# An antibody Fv against methylated-DNA--protein-cysteine methyltransferase

The starting design is a 223-residue antibody Fv modelled against methylated-DNA--protein-cysteine methyltransferase, a DNA repair protein, from Gammaproteobacteria. It sits across a helix near the target's N terminus and the neighbouring loops.

Target sequence: MSNSSQHKEAIYLALMTIPAGKVVTYGELARLAGLPGAARLAGTLMAGLSENTALPWHRVINAQGRISLPENSPARNMQQTRLEAEGVIFERGKINLRIYSYNAEPTRSNTHKK

Starting design: VH: QVQLQESGPGLVKPSETLSLTCTVSGFSINNALWHWVRQAPGKGLEWLGVILGDLVSNHNTPFTSRLTISVDTSKNQFSLKLSSVTAADTAVYYCAREDYDYFDHWGQGTLVTVSS VL: EIVLTQSPDFQSVTPKEKVTITCRASQSVSSNLHWYQQKPDQSPKLLIKHASTLVSGIPSRFSGSGSGTDFTLTINSLEAEDAATYYCQQWYLGHSTFGQGTKLEIK

This is the structural model for those sequences.
């Protein structure tokens, strides 16, 4: 009945599917949830999670391959530490999405355009 | 120090509902993903589903219409109900805790037999 | 659905031998594959996480390797207590699956 409740559950379910050693952007999370274009909703839901949640919120980053949280905040440091423990490498604060994106396929880049 | 213990009836009649509870100690039910896995006699492990508090649950596809997983936060417990059981549902049922993609703690298991 | 196929289904082995068990995934799971040991009448016990990381408290004779679709569990110098059934497990697309199991017996 409630579209808001269904969208929330879809985002959480998609979040659960992201494996260790991979990341998605907020837009990719929304797409995996069947809600393309709902990156802002995905971000709002991530910000609303309890700090003790077991959902892998740390595997969600911005479209630039960076953690969105404020510099030197405890939550930012925790997210980076968890990703590093899963084998994700940061270079100058940035994650190489071609390597670490959960669905980093050539069709996501413009490699097949004519 | 985290311990999981399954409980419930060991015998269920065909067509009835199998109901089990997992009691968790040493860890808050709201802070992990909790799973049900079963093993028919002489067979391998079969994943049934997962729950995180009241936030989200998911079921293995064959069980979508028959399986309900729920949480009782006040008792630090989660539960399984499997409706319309047959002899094929006879198995040892395990509860387990997930630590990001793998199951690091298991209950001891409880045998449920479906028989008239 | 990702199918995990183990080989062999059964192996009878002599103590001190090296034992190798394989797990093949129907599609890539990257390194998100885990190994469990189950002794008769016991619950499963995690041995190896993320393909190759040995769990604390597990003897160093156990090791894991592989990535993508092909994975291996190795027991160097088998001991009698290692007689058990071994399962691989993956988590992908919101579902977990197990291999069919590999039973090791001691001669």
């Amino acid at each position: 009945m409630s579209n808001s409740s269904q969208h929330k559950e879809a985002i959480y379910l998609a979040l659960m599917t992201i494996p260790a050693g991979k990341v998605v952007t907020y837009g990719e999370l929304a797409r995996l949830a069947g809600l393309p274009g709902a990156a802002r909703l995905a971000g709002t839901l991530m910000a609303g999670l309890s700090e003790n949640t077991a959902l892998p919120w740390h595997r969600v980053i911005n479209a630039q391959g960076r953690i969105s949280l404020p510099e030197n905040s405890p939550a930012r440091n925790m997210q980076q530490t968890r990703l590093e423990a899963e084998g994700v490498i940061f270079e100058r604060g940035k994650i190489n999405l071609r390597i670490y994106s959960y669905n980093a396929e050539p069709t996501r880049s413009n490699t097949h355009k004519k | 120090q985290v311990q999981l213990q399954e409980s419930g009836p060991g015998l269920v009649k065909p067509s009835e509902t199998l109901s089990l509870t997992c009691t968790v100690s040493g860890f808050s039910i709201n802070n992990a993903l909790w799973h049900w896995v079963r093993q028919a006699p002489g067979k391998g492990l079969e994943w049934l589903g997962v729950i995180l508090g009241d936030l989200v649950s998911n079921h293995n596809t064959p069980f979508t219409s028959r399986l309900t997983i729920s949480v009782d936060t006040s008792k630090n417990q989660f539960s399984l109900k499997l409706s319309s059981v047959t002899a094929a549902d006879t198995a040892v049922y395990y509860c387990a805790r997930e630590d990001y993609d793998y199951f690091d703690h298991w209950g001891q298991g409880t045998l449920v037999t479906v028989s008239s | 659905e990702i199918v995990l196929t183990q080989s062999p289904d059964f192996q009878s082995v002599t103590p001190k031998e090296k034992v190798t068990i394989t797990c093949r995934a129907s599609q890539s799971v990257s390194s998100n594959l885990h190994w469990y040991q189950q002794k008769p009448d016991q619950s499963p016990k995690l041995l190896i996480k993320h393909a190759s990381t040995l769990v604390s408290g597990i003897p160093s004779r156990f090791s894991g390797s592989g990535s993508g679709t092909d994975f291996t569990l190795t027991i160097n110098s088998l001991e009698a207590e290692d007689a058990a059934t071994y399962y691989c497990q993956q988590w992908y697309l919101g579902h977990s699956t197990f291999g069919q199991g590999t039973k090791l017996e001691i001669k």

HC and LC mark the binder's heavy and light chains, each numbered sequentially. In CDR-H2, HC Val56 lies against target Tyr12, Leu13 and Met16, with HC Leu55 also on Tyr12, HC Asn58 on Leu13 and HC Val50 on Met16. HC Leu33 and LC Trp91 likewise meet target Met16, while HC Leu52 reaches target Leu55 and HC Asn31 reaches target Asn52.

In CDR-H3, HC Tyr100 rests on target Pro56 and His58 and hydrogen-bonds to Arg82. HC Asp101 forms a salt bridge with target Arg59 and a hydrogen bond to the Ala20 backbone.

All structures and outcomes here are computed predictions, not laboratory measurements. Each design is compared with its parent, the best design so far.

## Design 1: HC p.Leu55Tyr

If HC p.Leu55Tyr is introduced, the predicted verdict for binding is a large impairment. The parent's CDR-H2 leucine lies against target Tyr12. A longer, rigid ring with a polar tip may not fit there, but the mutant complex cannot be placed reliably, so its contacts are unknown. The parent stays.

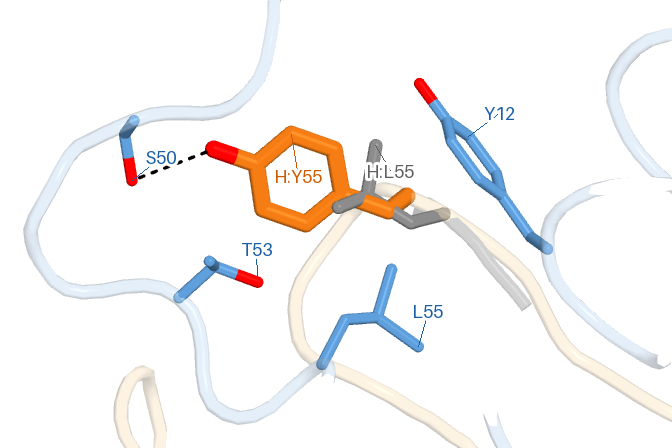
HC p.Leu55Tyr near target Tyr12, Thr53 and Leu55, with the old side chain gray, the new one orange and target residues blue. Dashes in these pictures mark polar contacts in a single prediction; some don't hold up in repeat predictions, and the text doesn't count them.

## Design 2: HC p.Tyr100Trp + LC p.Gly94Met

Let's talk about HC p.Tyr100Trp + LC p.Gly94Met. The pair is predicted to hurt binding badly. In the parent, HC Tyr100 engages target Pro56, His58 and Arg82, while LC Gly94 grazes target Thr17. Both mutations add bulk, and tryptophan lacks the tyrosine hydroxyl. No dependable arrangement emerges to show which matters, and neither is kept.

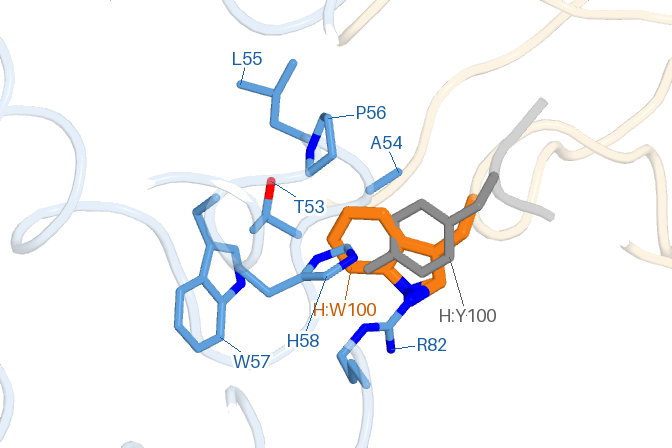
HC p.Tyr100Trp beside target Pro56, His58 and Arg82.

## Design 3: LC p.Leu93Gly

What LC p.Leu93Gly does to predicted binding, relative to the parent, is improve it. The CDR-L3 leucine only brushes target Thr17 and Tyr102, whereas glycine makes a main-chain hydrogen bond with the Thr17 backbone. Its flexibility may let the loop settle closer, and LC Tyr92 now meets target Pro19. LC Trp91 loses its bond to the target Met16 backbone, and HC Asp101 nears the like-charged target Glu86. This design becomes the parent.

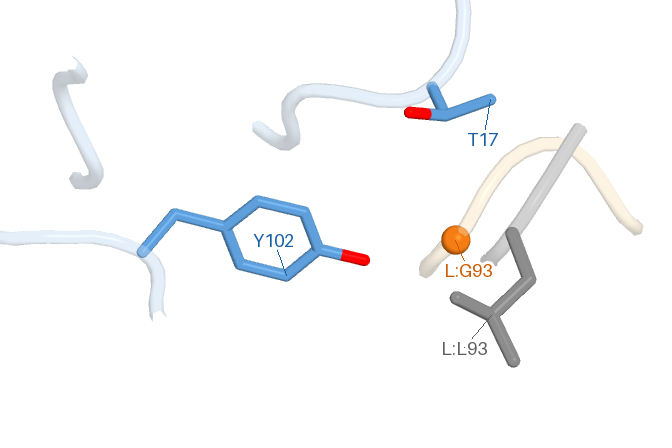
LC p.Leu93Gly with target Thr17 and Tyr102.

## Design 4: LC p.Ser30Asp + LC p.His95Leu

Against the parent, LC p.Ser30Asp + LC p.His95Leu likely wins on predicted binding. Neither original residue has a steady target contact. In CDR-L1, the new carboxylate forms a salt bridge with target Lys22, while the CDR-L3 leucine just reaches target Asn110.

HC Asn58 and HC His59 also gain hydrogen bonds to Asn110 in the target's C-terminal tail, although HC Asp101 loses its bond to target Ala20. Charge pairing and tail engagement could both contribute. Both mutations are carried forward.

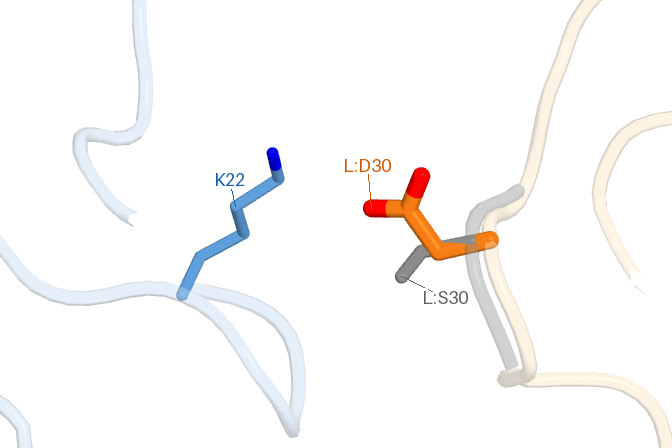
LC p.Ser30Asp next to target Lys22.

## Design 5: HC p.Asp101Glu + LC p.Trp91Lys

Our model suggests that HC p.Asp101Glu + LC p.Trp91Lys enhances recognition of the target. Glutamate keeps the salt bridge to target Arg59, rests on Ala20, bonds to its backbone and no longer sits close to Glu86. The extra methylene may place the charge better. LC Lys91 grazes target Met16, much as tryptophan does in the parent.

HC Tyr100 loses target Ala54 and Arg82, and LC Gly93 loses its bond to target Thr17. The credit cannot be divided, and both mutations enter the parent.

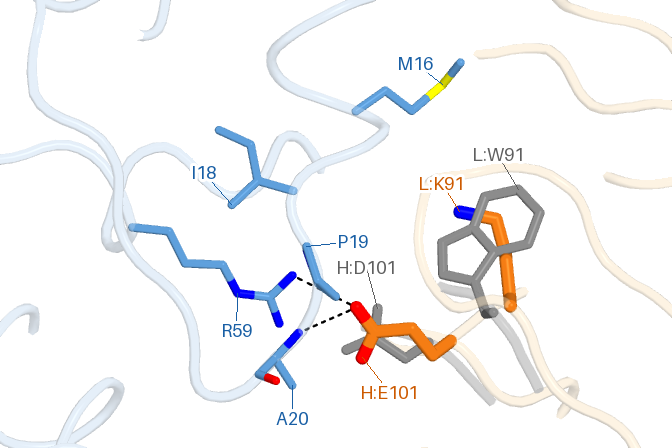
HC p.Asp101Glu + LC p.Trp91Lys among target Met16, Pro19, Ala20 and Arg59.

## Design 6: HC p.Leu33Asn + HC p.Tyr100Glu

If HC p.Leu33Asn + HC p.Tyr100Glu is introduced, the computed verdict is severely impaired binding. In CDR-H1, leucine's packing on target Met16 dwindles to a light touch by asparagine. HC Glu100 gives up the ring contacts with target Pro56 and His58 and lies near Glu86. Lost nonpolar contact and charge repulsion are both plausible causes. The parent stands.

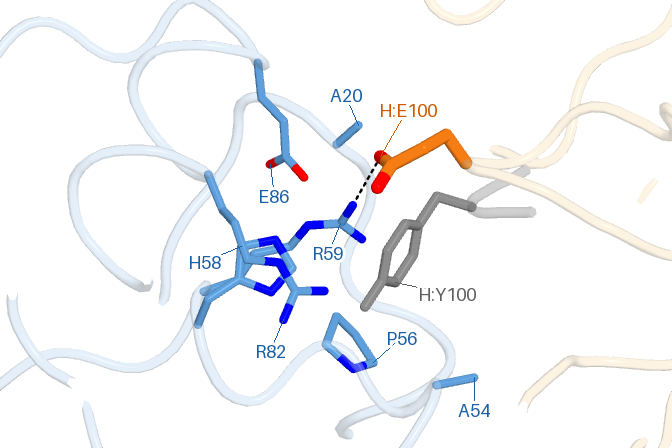
HC p.Tyr100Glu with target Pro56, His58, Arg82 and Glu86.

## Design 7: LC p.Asp30Tyr + LC p.Asn32Trp

Consider LC p.Asp30Tyr + LC p.Asn32Trp, which is predicted to hurt binding greatly. Locally, contacts grow. Tyrosine lies against and hydrogen-bonds to target Lys22, which this parent's aspartate only skims. Tryptophan keeps asparagine's bond to the target Ala20 backbone and covers Ala20 and Glu86. However, HC Tyr100 leaves target Pro56 and His58 for Glu86, suggesting that a bulkier CDR-L1 displaces CDR-H3. Both mutations are dropped.

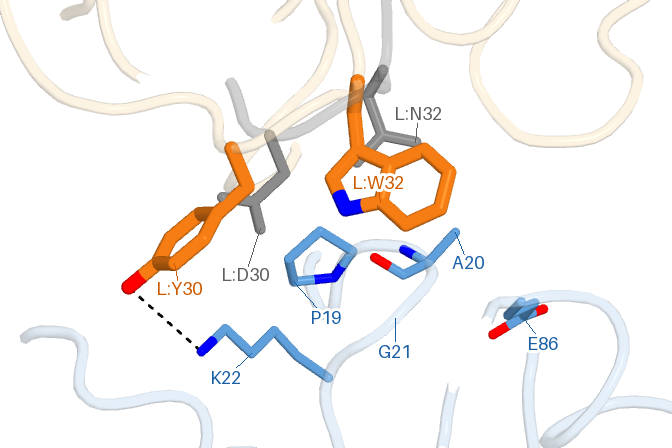
LC p.Asp30Tyr + LC p.Asn32Trp near target Ala20, Lys22 and Glu86.

## Design 8: HC p.His59Tyr + HC p.Glu101Ser

What HC p.His59Tyr + HC p.Glu101Ser does to modelled binding is reduce it sharply. Tyrosine preserves most of histidine's contacts with target Asn110 and Thr111, but not the bond to the Asn110 backbone. Serine, short and neutral, loses target Arg59 and Ala20 altogether. HC Asn58 and HC Thr61 also lose their bonds to target Asn110, so the damage may come from both regions. The parent is retained.

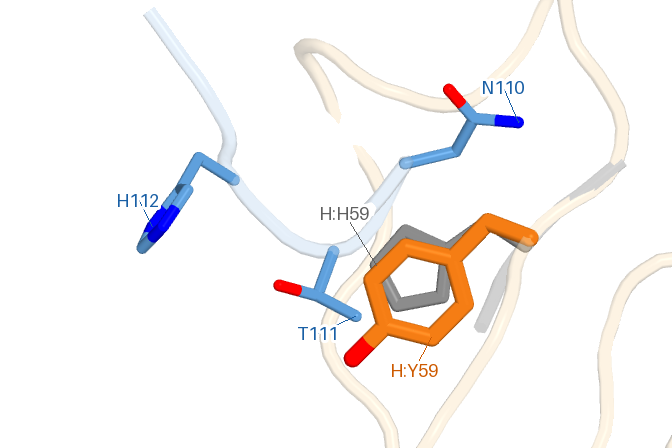
HC p.His59Tyr alongside target Asn110, Thr111 and His112.

## Design 9: HC p.Ser57Leu + LC p.Tyr92Trp

Against the parent, HC p.Ser57Leu + LC p.Tyr92Trp likely loses on predicted binding. Leucine replaces a scarcely engaged serine and reaches target Glu9 and Tyr12. Tryptophan adds target Lys22 to tyrosine's contacts with Pro19 and Tyr102. Yet HC Val50 comes off target Met16, and HC Asn58 off target Leu13 and Asn110, which may outweigh the additions. Neither mutation is kept.

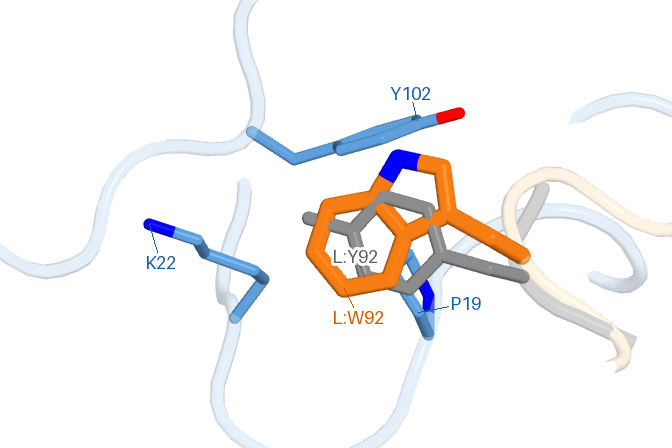
LC p.Tyr92Trp with target Pro19, Lys22 and Tyr102.

## Design 10: LC p.Asn32Gln + LC p.Gly93Glu

Our model suggests that LC p.Asn32Gln + LC p.Gly93Glu hinders recognition. The longer amide loses asparagine's bond to the target Ala20 backbone. Glutamate leans on and hydrogen-bonds to target Tyr102, which glycine only brushes. HC Tyr100 again leaves target Pro56 and His58, hinting that LC Asn32 helps seat CDR-H3, although its effect is not isolated. The parent stays.

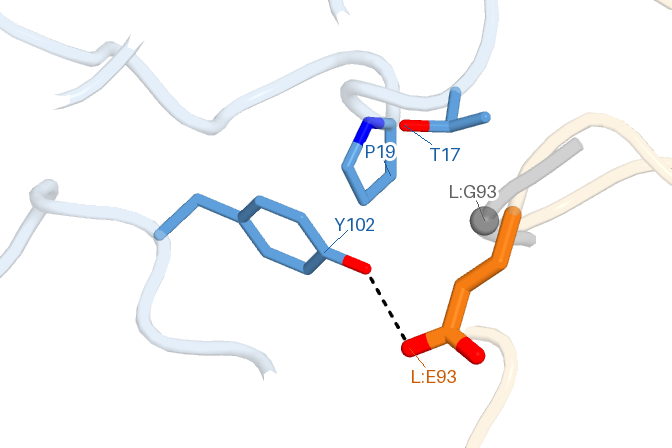
LC p.Gly93Glu near target Thr17, Pro19 and Tyr102.

## Design 11: LC p.Tyr92Phe + LC p.Gly94Pro

If LC p.Tyr92Phe + LC p.Gly94Pro is introduced, the expected verdict for binding is essentially no change. Phenylalanine stays on target Pro19 and trades Tyr102 for Lys22. Proline firms up glycine's faint contact with target Thr17, while HC Glu101 loses its bond to target Ala20. These shifts may cancel, and the parent is kept.

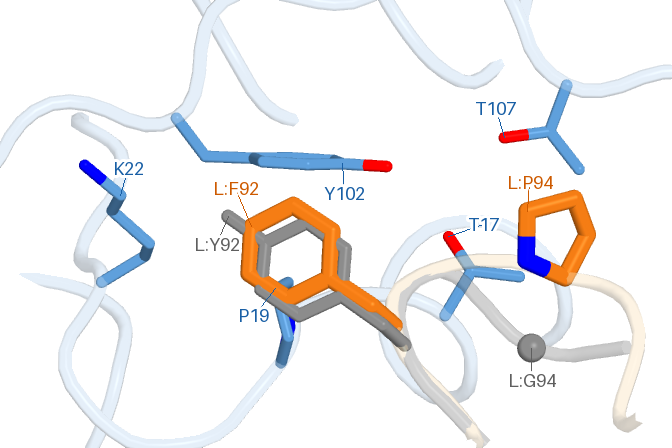
LC p.Tyr92Phe + LC p.Gly94Pro beside target Thr17, Pro19, Lys22 and Tyr102.

## Design 12: HC p.Asn31Gln + HC p.Leu33Asp

Let's turn to HC p.Asn31Gln + HC p.Leu33Asp. It hurts predicted binding severely. The parent's asparagine only skims target Asn52 and Ala54, but its leucine lies on Met16. The mutant yields no trustworthy placement. A carboxylate probably suits that nonpolar neighbour poorly, consistent with the asparagine in Design 6, though both designs carry a second mutation. The pair is discarded.

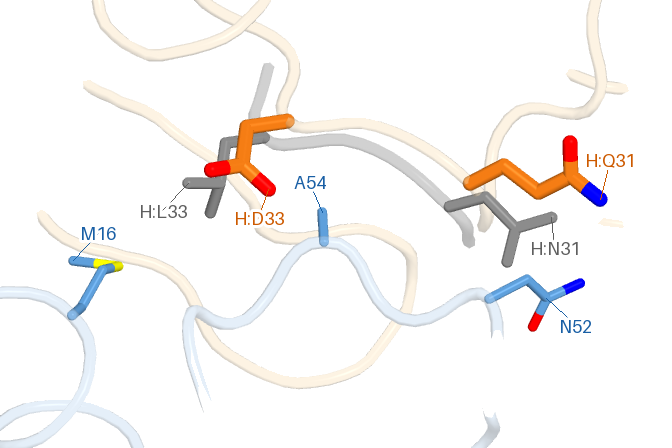
HC p.Asn31Gln + HC p.Leu33Asp with target Met16, Asn52 and Ala54.

## Design 13: HC p.Asn58Ser + LC p.Tyr92Phe

What HC p.Asn58Ser + LC p.Tyr92Phe does to computed binding is reduce it greatly. Serine loses asparagine's bond to the target Asn110 backbone and hardly reaches Leu13. HC His59 loses its bonds to target Asn110, and HC Val50 leaves target Met16. Phenylalanine keeps target Pro19 and Tyr102 and is tolerated in Design 11, so serine is the likelier cause. The parent stands.

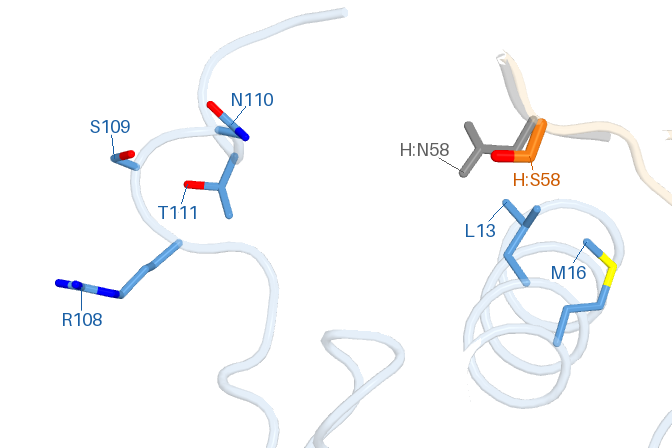
HC p.Asn58Ser among target Leu13, Met16 and Asn110.

## Design 14: LC p.Lys91Ala

Against the parent, LC p.Lys91Ala likely loses on modelled binding. The CDR-L3 lysine merely grazes target Met16, alanine has no lasting contact, and HC Tyr100 regains its bond to target Arg82. These contacts do not explain the loss. Lysine stays.

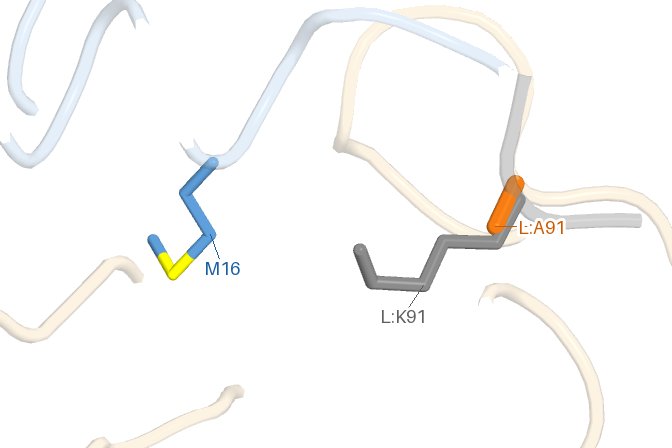
LC p.Lys91Ala next to target Met16.

## Design 15: HC p.Leu55Met + HC p.Val56Gly

Our model suggests that HC p.Leu55Met + HC p.Val56Gly hinders recognition. Methionine keeps leucine's contact with target Tyr12, but glycine has no side chain to span Tyr12, Leu13 and Met16 as valine does. HC Val50 and HC Asn58 also lose their hold on this helix. New contacts to target Met16 from HC Leu52 and LC Lys91 apparently fail to compensate. Both mutations are dropped.

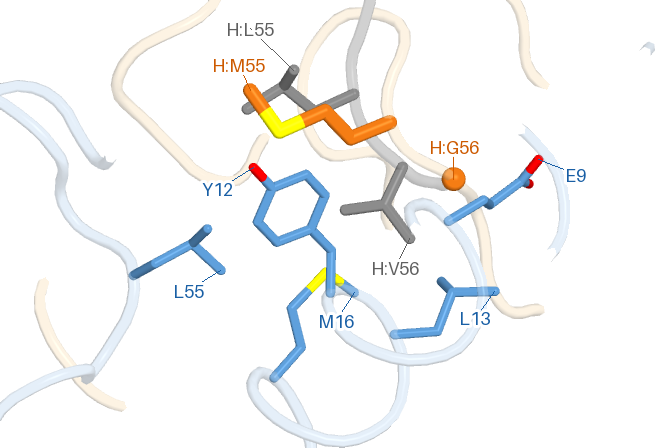
HC p.Leu55Met + HC p.Val56Gly facing target Glu9, Tyr12, Leu13 and Met16.

## Design 16: HC p.Asn31Ile + HC p.Ser57Leu

If HC p.Asn31Ile + HC p.Ser57Leu is introduced, the predicted verdict is much weaker binding. Like the residues they replace, both make only glancing contact, isoleucine around target Asn52 and leucine at target Leu13. HC Asn58 loses target Leu13 and Asn110, and HC His59 loses a bond to Asn110. Design 9 shares the leucine and the HC Asn58 losses, so bulk here may disturb CDR-H2. The parent is retained.

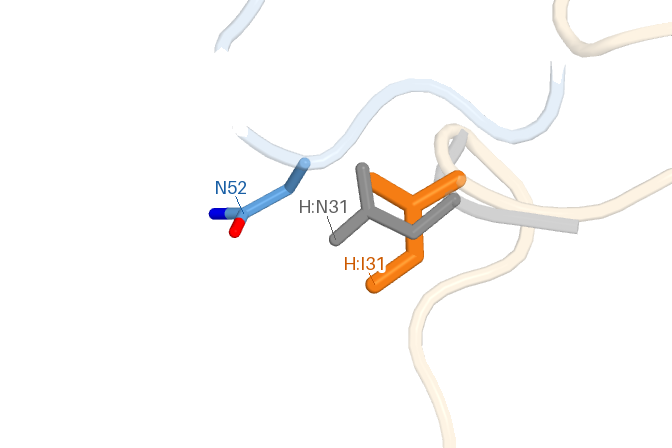
HC p.Asn31Ile beside target Asn52.

## Design 17: HC p.Asn58Gln + HC p.Glu101Asp

Let's look at HC p.Asn58Gln + HC p.Glu101Asp. The pair is predicted to hurt binding badly. Glutamine stays on target Leu13 but loses the Asn110 backbone bond, and HC His59 loosens from target Asn110 too. Aspartate keeps the salt bridge to target Arg59 but loses Ala20 and again approaches Glu86. Each mutation preserves its functional group, suggesting that length matters at one or both positions. Neither is kept.

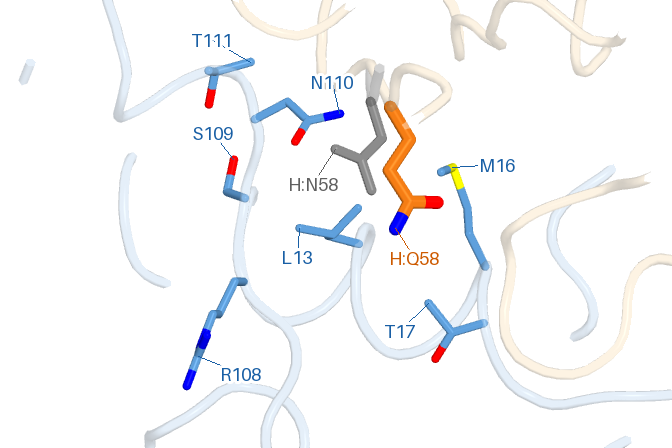
HC p.Asn58Gln with target Leu13, Met16 and Asn110.

## The best design and what the predictions favor

Design 5 is the best overall, carrying HC p.Asp101Glu + LC p.Ser30Asp + LC p.Trp91Lys + LC p.Leu93Gly + LC p.His95Leu. Its predicted binding is far better than the start's, and its interface is modelled with confidence.

Final sequence: VH: QVQLQESGPGLVKPSETLSLTCTVSGFSINNALWHWVRQAPGKGLEWLGVILGDLVSNHNTPFTSRLTISVDTSKNQFSLKLSSVTAADTAVYYCAREDYEYFDHWGQGTLVTVSS VL: EIVLTQSPDFQSVTPKEKVTITCRASQSVDSNLHWYQQKPDQSPKLLIKHASTLVSGIPSRFSGSGSGTDFTLTINSLEAEDAATYYCQQKYGGLSTFGQGTKLEIK

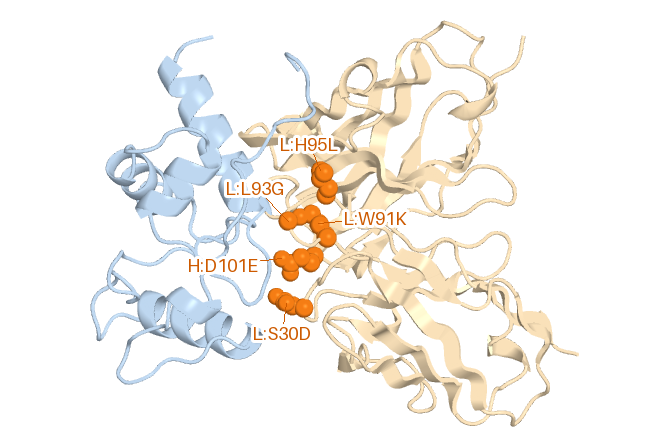
The whole final complex, with the target pale blue, the binder pale orange and side chains that differ from the start as orange spheres.

On the target helix bearing Tyr12, Leu13 and Met16, the predictions favor aliphatic side chains: HC Leu33, Val50, Leu55 and Val56. At the target's tail they favor hydrogen bonds to Asn110 from HC Asn58, His59 and framework Thr61, with HC Thr64 lying alongside.

In CDR-H3 they favor the ring of HC Tyr100 on target Pro56 and His58, and an acid at HC position 101 long enough to engage both target Arg59 and Ala20. On the light chain they favor a short amide at position 32, lysine over alanine at 91, a tyrosine-sized ring at 92 facing target Pro19, and glycine at 93. LC Asp30 and LC Leu95 are supported only as a pair.

The predictions disfavor tyrosine at HC position 55. With the caution due to paired mutations, they also disfavor polar replacements for HC Leu33, removal of the HC Val56 side chain, resizing of HC Asn58, and extra bulk at HC Ser57 or LC Asn32. New local contacts tend not to improve predicted binding when CDR-H2 loosens from the helix or HC Tyr100 leaves target Pro56 and His58.